Substitutions in a nanobody against a bacterial amino acid-binding protein

The target is a bacterial amino acid-binding protein, or possibly one domain of it. The site is a patch of strands and loops beside the end of a helix.

Target sequence: MKIKQVSIFIENKAGTLSAPCKLLSDAGINIVTLCLADTNDFGIMRLIVKDWQKAKKLLESKDYAVKITDVVAIEVEDRPGGLASILSVLEKSKLNVEYMYAFTSGKNGRAVLVFCFENPDEAVQILSSKGINVLGETHIFQK

Starting nanobody: DVQLVESGGGLVQPGGSLRLSCAASESSFSRHMMAWYRQGPGEQRELVAVISSRGAADYADSVKGRFTISRDNAKNMVYLLMSNLRPEDTAVYYCNRPGSGPWGQGTQVTVSS

Predicted starting complex, target first:
Amino acid sequence: MKIKQVSIFIENKAGTLSAPCKLLSDAGINIVTLCLADTNDFGIMRLIVKDWQKAKKLLESKDYAVKITDVVAIEVEDRPGGLASILSVLEKSKLNVEYMYAFTSGKNGRAVLVFCFENPDEAVQILSSKGINVLGETHIFQK
Amino acid sequence: DVQLVESGGGLVQPGGSLRLSCAASESSFSRHMMAWYRQGPGEQRELVAVISSRGAADYADSVKGRFTISRDNAKNMVYLLMSNLRPEDTAVYYCNRPGSGPWGQGTQVTVSS
């Protein structure tokens, strides 16, 4: 249904990205996918990890500002027009997307995108009713 | 070494408002991202809001639309305006520079009828 995203707020300066990644790596936490949102004021490193509770606790033990957000994983056709088709459905349904990013892996000509909706529960309900494949944690973390 | 002093907490009824203040001792304050955190009874400390050096803000989902973080860089102050308070907002509130320690004493907010 929904999955958890770990967001780390970082200052826009050199060297601020590697430290949290190394911290997670040293603890054996695999980052499935990530997105760095770059703003004029600060950065937001958005991570999908299997054990998000362990990641949150570890990052907070080093006093990082960490936010957990409900996001929605959506399977799309990995070909021209696949994303546009999904975005058209979202627009017609008046679902407000705050941001989105791709997974690094897809299967069988299908790709997975992560969306942050203003109302994720409404988004899951509407998208499922239209036959769009919304993926849960078991599918996302499947090898 | 930055010293941070939180104030403005108190007892308030559900639906009420409070304004928390965080005073910083260092003049370089204006160059840093700042945050408010809270820790409820028996809970881990959690992020409430973050504000960039230039005033851009982000919020935990549980407080979005009800809380407003702001700053006055000339006075080395960070604020948290809390509106429409709920019993679940009861916690000790701390301000801090993310990635930095140590933590201050915090200021207690209690929301009860």

Structures and binding effects here all come from scoring modelled interfaces, not from measurement. Numbering is sequential along each chain, with no antibody scheme. Every substitution is in the binder, and each mutant is built on and compared with the current lead, initially the starting nanobody.

Q: Binder R54 in CDR2 rests against target D41, and P98 in CDR3 against target A65. What does R54Y+P98L do?

A: It is predicted to bind much worse. Y54 stays on D41, but L98 moves onto target F9, I10 and E11, while binder M33 loses the latter two. The leucine may be crowding out methionine.

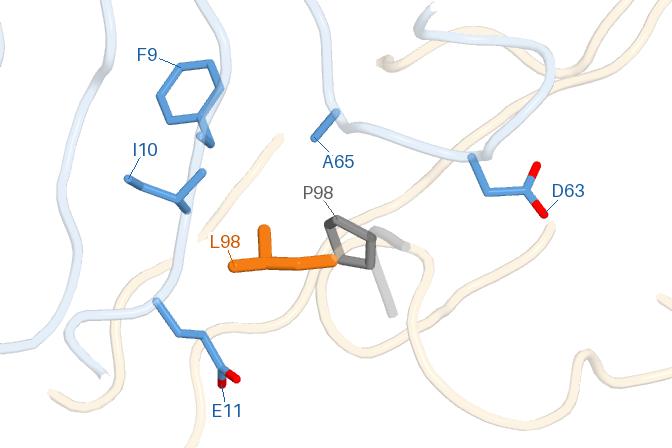
P98L near target F9, I10 and E11, with the old side chain gray, the new one orange and target residues blue. Here and below, any dashes link polar atoms that lie close in one sampled model; the text goes by what most predictions agree on, which may be fewer bonds.

Q: In CDR1, M33 lies against target F9, I10, E11 and F42, its backbone hydrogen-bonding to E11, while P98 meets target A65. How does M33I+P98S fare?

A: The pair is expected to hurt. I33 loses F42 and the hydrogen bond, S98 only grazes the target, and binder R97 loses its salt bridge to E11. Both replacements probably fit the surface less closely.

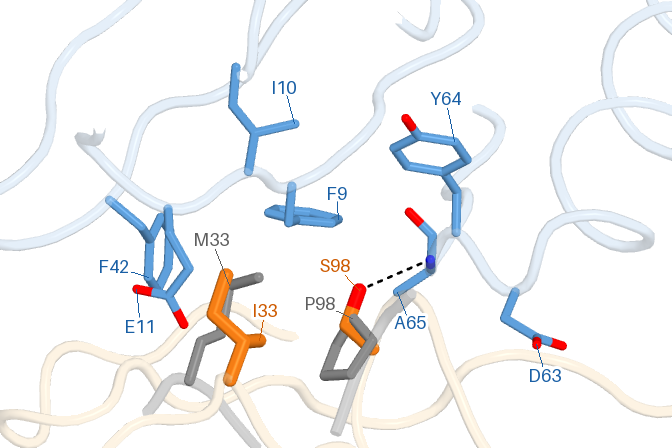
M33I+P98S with target F9, E11, F42 and A65.

Q: CDR3's R97 pairs with target E11 and sits near the like charge of target K13; P98 touches target A65. What about R97K+P98Y?

A: This mutant is far inferior by the score. The model cannot place it reliably, so contacts offer no explanation, though tyrosine may be too bulky.

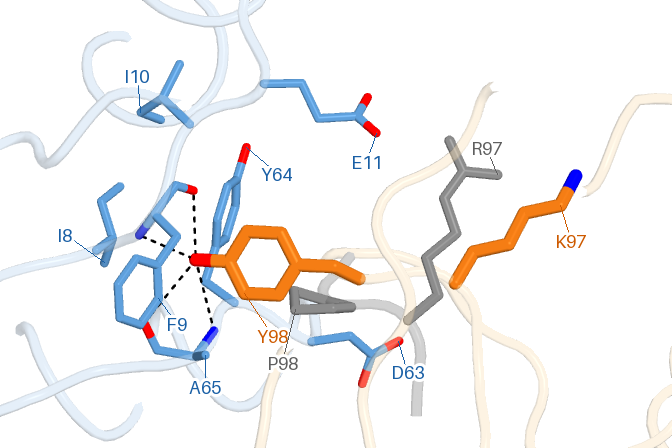
R97K+P98Y with target F9, E11 and A65.

Q: R31 in CDR1 brushes target E11, and A56 in CDR2 leans on target D41. What follows from R31E+A56S?

A: Predicted binding is about unchanged, and the lead stays. E31 remains peripheral. S56 adds a hydrogen bond to D41, perhaps offset by the loss of binder R97's salt bridge.

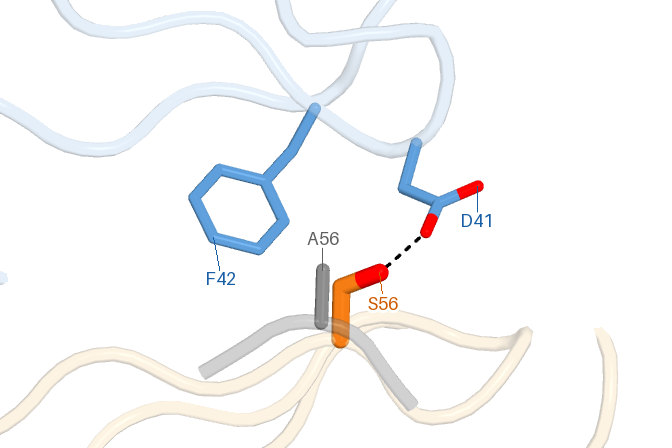
A56S beside target D41 and F42.

Q: CDR2's D58 touches target F9 and forms a salt bridge with target K67, while P98 meets target A65. How does D58M+P98V compare?

A: It is predicted to bind worse. M58 contacts F9 and target F42 but cannot pair with K67. V98 keeps A65, yet binder M33 loses target I10 and binder R97 its salt bridge. Either substitution could be responsible.

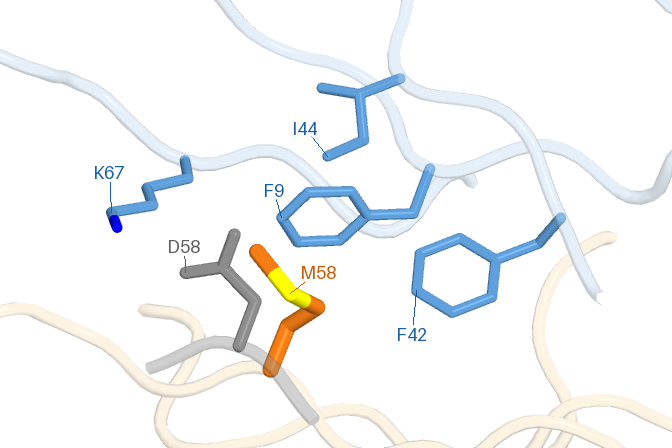
D58M among target F9, F42 and K67.

Q: A56 sits against target D41, and CDR3's S100 skims target D63. What is the effect of A56T+S100A?

A: The change is predicted to be harmless but no improvement. T56 hydrogen-bonds to D41, and A100 makes no lasting contact. The added bond apparently brings little in this setting.

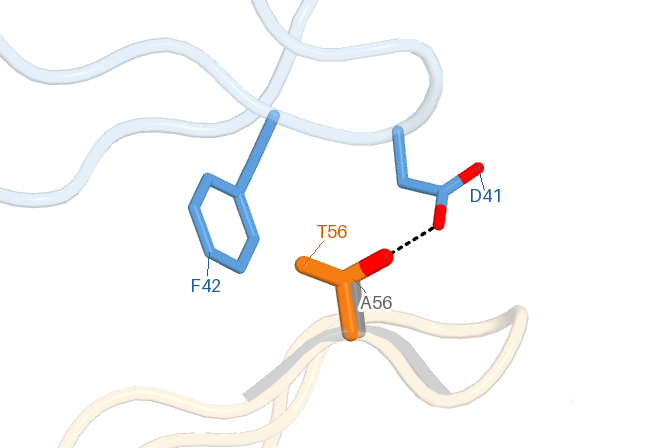
A56T beside target D41 and F42.

Q: CDR2's S52 hydrogen-bonds to target D41 and touches target F42, and A56 also contacts D41. What does S52G+A56T do?

A: It is predicted to bind better and becomes the current lead. G52 hardly meets the target, but the backbones of binder S53, G55 and T56 now hydrogen-bond to D41. T56 also bonds through its side chain and reaches F42. Since A56T brought no gain in the previous mutant, glycine plausibly lets the loop close around the carboxylate, though the two may cooperate.

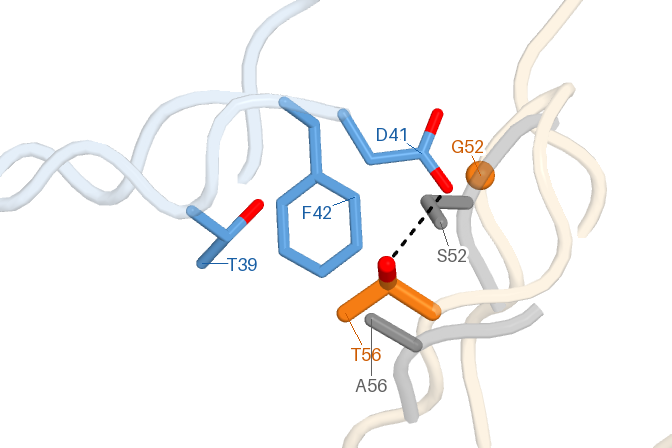
S52G+A56T around target D41 and F42.

Q: D58 contacts target F9 and K67, and CDR3's G101 lightly touches target D63. How does D58Q+G101E fare?

A: By the score, it is level with the current lead. Q58 gives up the salt bridge but lies against F9 and target F42 and I44, which may compensate. E101 puts a like charge near D63, and binder Y37 replaces W103 as a hydrogen-bond partner there.

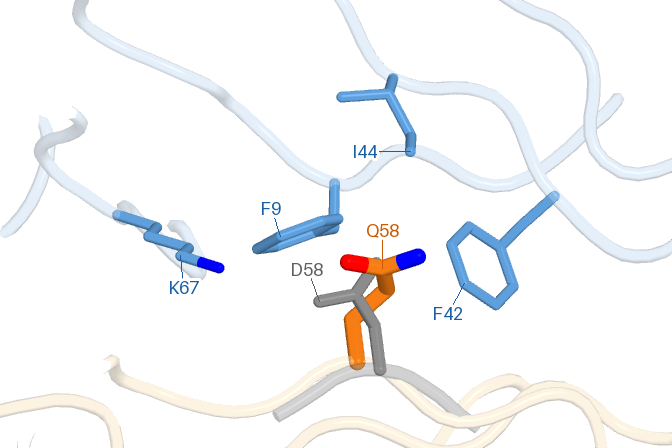
D58Q among target F9, F42, I44 and K67.

Q: The backbone of G55 in CDR2 bonds to target D41, and G101 grazes target D63. What about G55R+G101L?

A: These are expected neither to help nor to hurt. R55 keeps the backbone bond and L101 remains marginal, suggesting that neither side chain matters much.

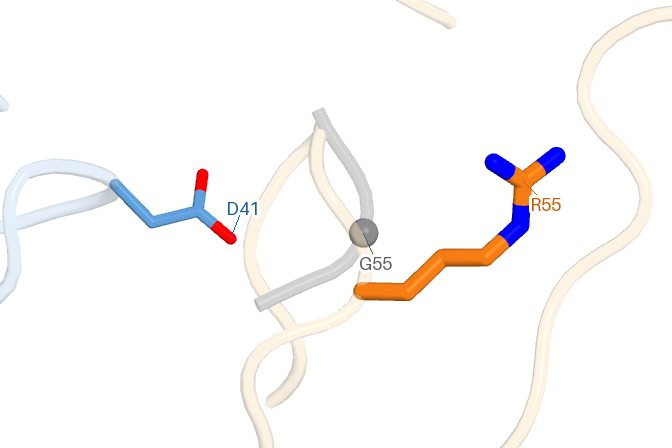
G55R next to target D41.

Q: CDR3's G99 makes a backbone-to-backbone hydrogen bond with target D63, which S100 only skims. What follows from G99R+S100F?

A: The pair is predicted to be helpful, and this mutant takes over as the current lead. R99 keeps the D63 bond, adds one to the backbone of target K62 and lies against target Y64, although binder W103 loses its bond to D63. F100 hardly engages, so arginine's long reach is the likelier cause, but neither is tested alone.

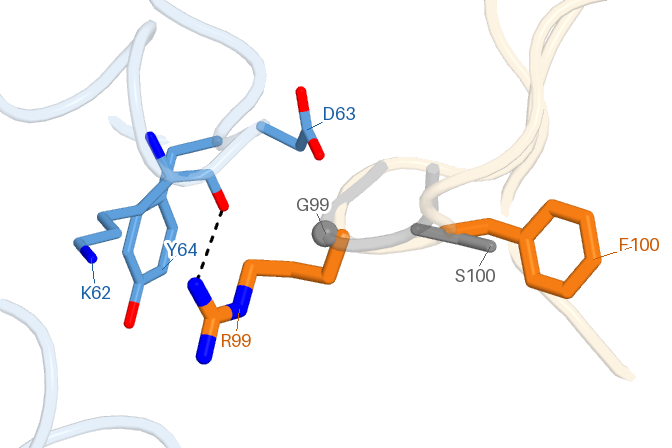
G99R+S100F near target K62, D63 and Y64.

Q: H32 in CDR1 hydrogen-bonds to target E11, and P98 rests on target A65. How does H32N+P98R compare?

A: It is inferior by the score. N32 has no stable contact. R98 keeps A65 and bonds to target F9's backbone, but binder M33 loses target I10 and binder R99 its bond to target K62. The lost histidine bond and crowding by arginine may both contribute.

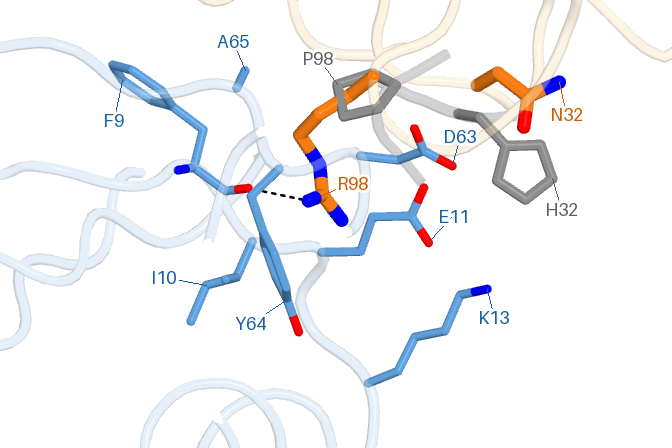
H32N+P98R with target F9, E11 and A65.

Q: G52 just brushes target D41 and F42, while R99 engages target K62, D63 and Y64. What does G52N+R99K do?

A: The mutant is predicted to bind much worse. N52 contacts F42, but binder S53 loses its backbone bond to D41, as though the added side chain disturbs the loop. K99 keeps D63 and Y64 but misses K62. Binder R97 regains its salt bridge to target E11, evidently not enough.

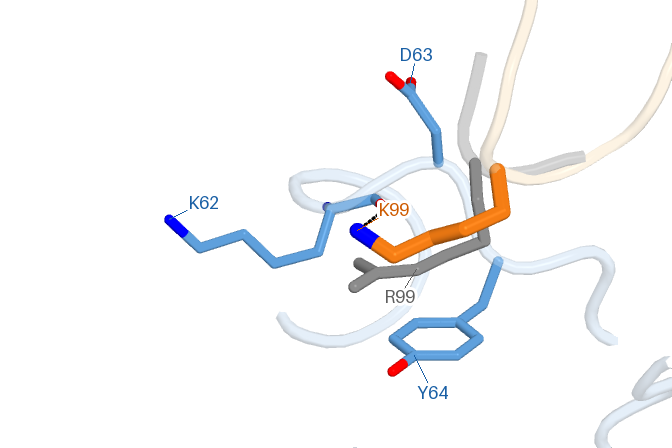
R99K beside target K62, D63 and Y64.

Q: M33 covers target F9, I10, E11 and F42, and CDR2's S53 bonds to target D41 through backbone and side chain. What is the effect of M33L+S53P?

A: The substitutions are predicted to be neutral. L33 reproduces methionine's contacts. P53 touches D41 but cannot donate hydrogen bonds; the rest of the loop, or binder R97's restored salt bridge, may cover the loss.

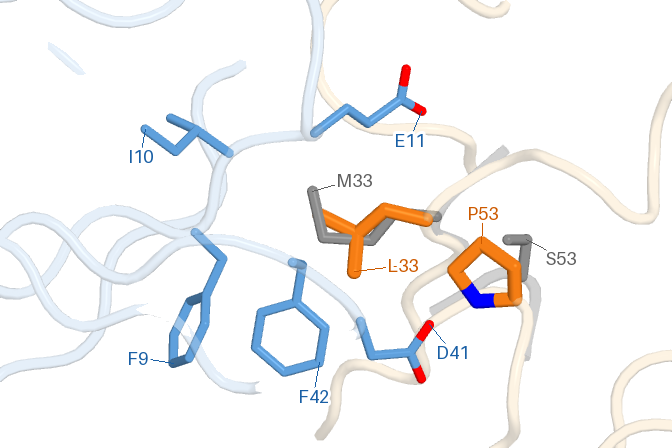
M33L+S53P with target F9, E11, D41 and F42.

Q: T56 hydrogen-bonds to target D41 and touches target F42, and R99 spans target K62 to Y64. How does T56W+R99K fare?

A: This combination is predicted to be harmful. W56 reaches target T39 and keeps F42 and the backbone bond to D41, but loses the side-chain bond. K99 again misses K62. The extra bulk seemingly cannot replace these polar contacts.

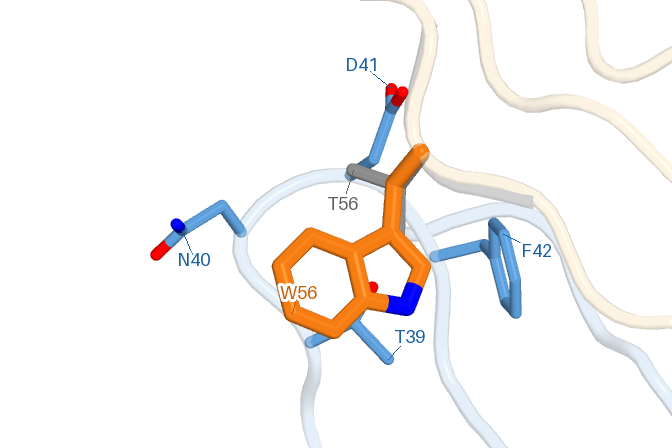
T56W near target T39, D41 and F42.

Q: G52 sits lightly against target D41 and F42, and T56 engages both. What about G52S+T56S?

A: Together they are expected to hurt. S52 touches both residues, and S56 still bonds to D41 but loses F42 and its backbone bond. Binder S53 and R54 also lose bonds, to D41 and target N40 respectively. This fits a loop that sits best with no side chain at 52, though threonine's missing methyl may matter too.

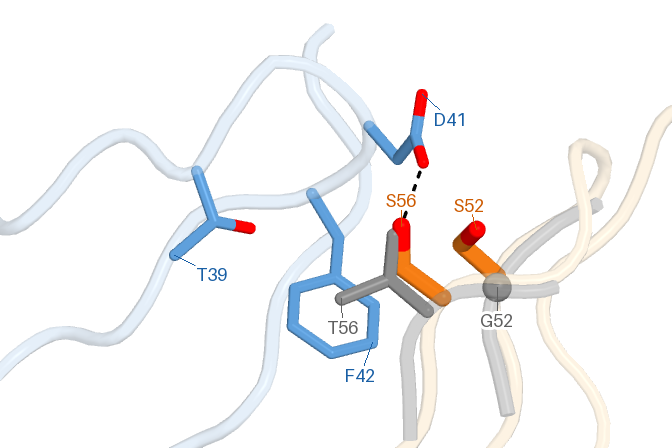
G52S+T56S around target D41 and F42.

Q: S53 and G55 both offer backbone bonds to target D41, and S53 adds its hydroxyl. What follows from S53K+G55Q?

A: Predicted binding holds about steady, so the lead stays. K53 and Q55 both keep the backbone bonds, which appear to matter more than the lost hydroxyl.

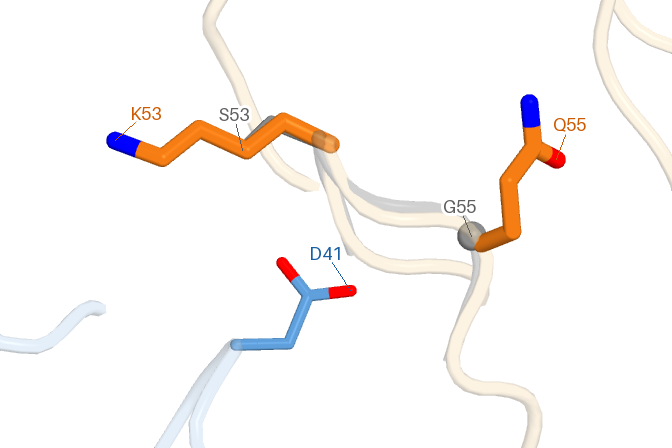
S53K+G55Q beside target D41.

The best design overall carries S52G+A56T+G99R+S100F. It has a confidently modelled interface and is predicted to bind far better than the starting nanobody.

Final sequence: DVQLVESGGGLVQPGGSLRLSCAASESSFSRHMMAWYRQGPGEQRELVAVIGSRGTADYADSVKGRFTISRDNAKNMVYLLMSNLRPEDTAVYYCNRPRFGPWGQGTQVTVSS

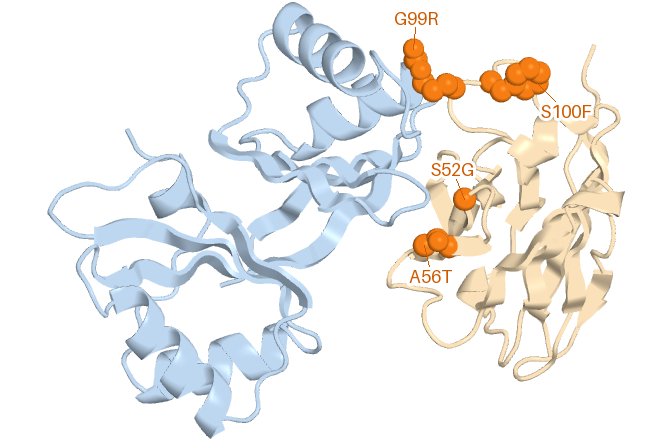
The final complex, with the target pale blue, the binder pale orange and side chains that differ from the start as orange spheres.

For this target, the predictions favor a CDR2 loop that wraps target D41 in backbone hydrogen bonds, with glycine at binder position 52 and threonine at 56, while 53 and 55 tolerate varied side chains. Target F9 and F42 suit hydrophobic partners such as binder V50 and methionine or leucine at 33, with framework L47 also covering F9. Binder H32 bonds to target E11, and D58 and D61 pair with target K67, although glutamine can serve at 58. In CDR3, the predictions favor proline at 98 against target A65 and arginine at 99 along target K62 to Y64.

They argue against replacing P98, adding a side chain at 52 or shortening R99 to lysine, since every mutant doing so is predicted to bind worse than its lead. Because the substitutions come in pairs, each of these preferences remains an inference.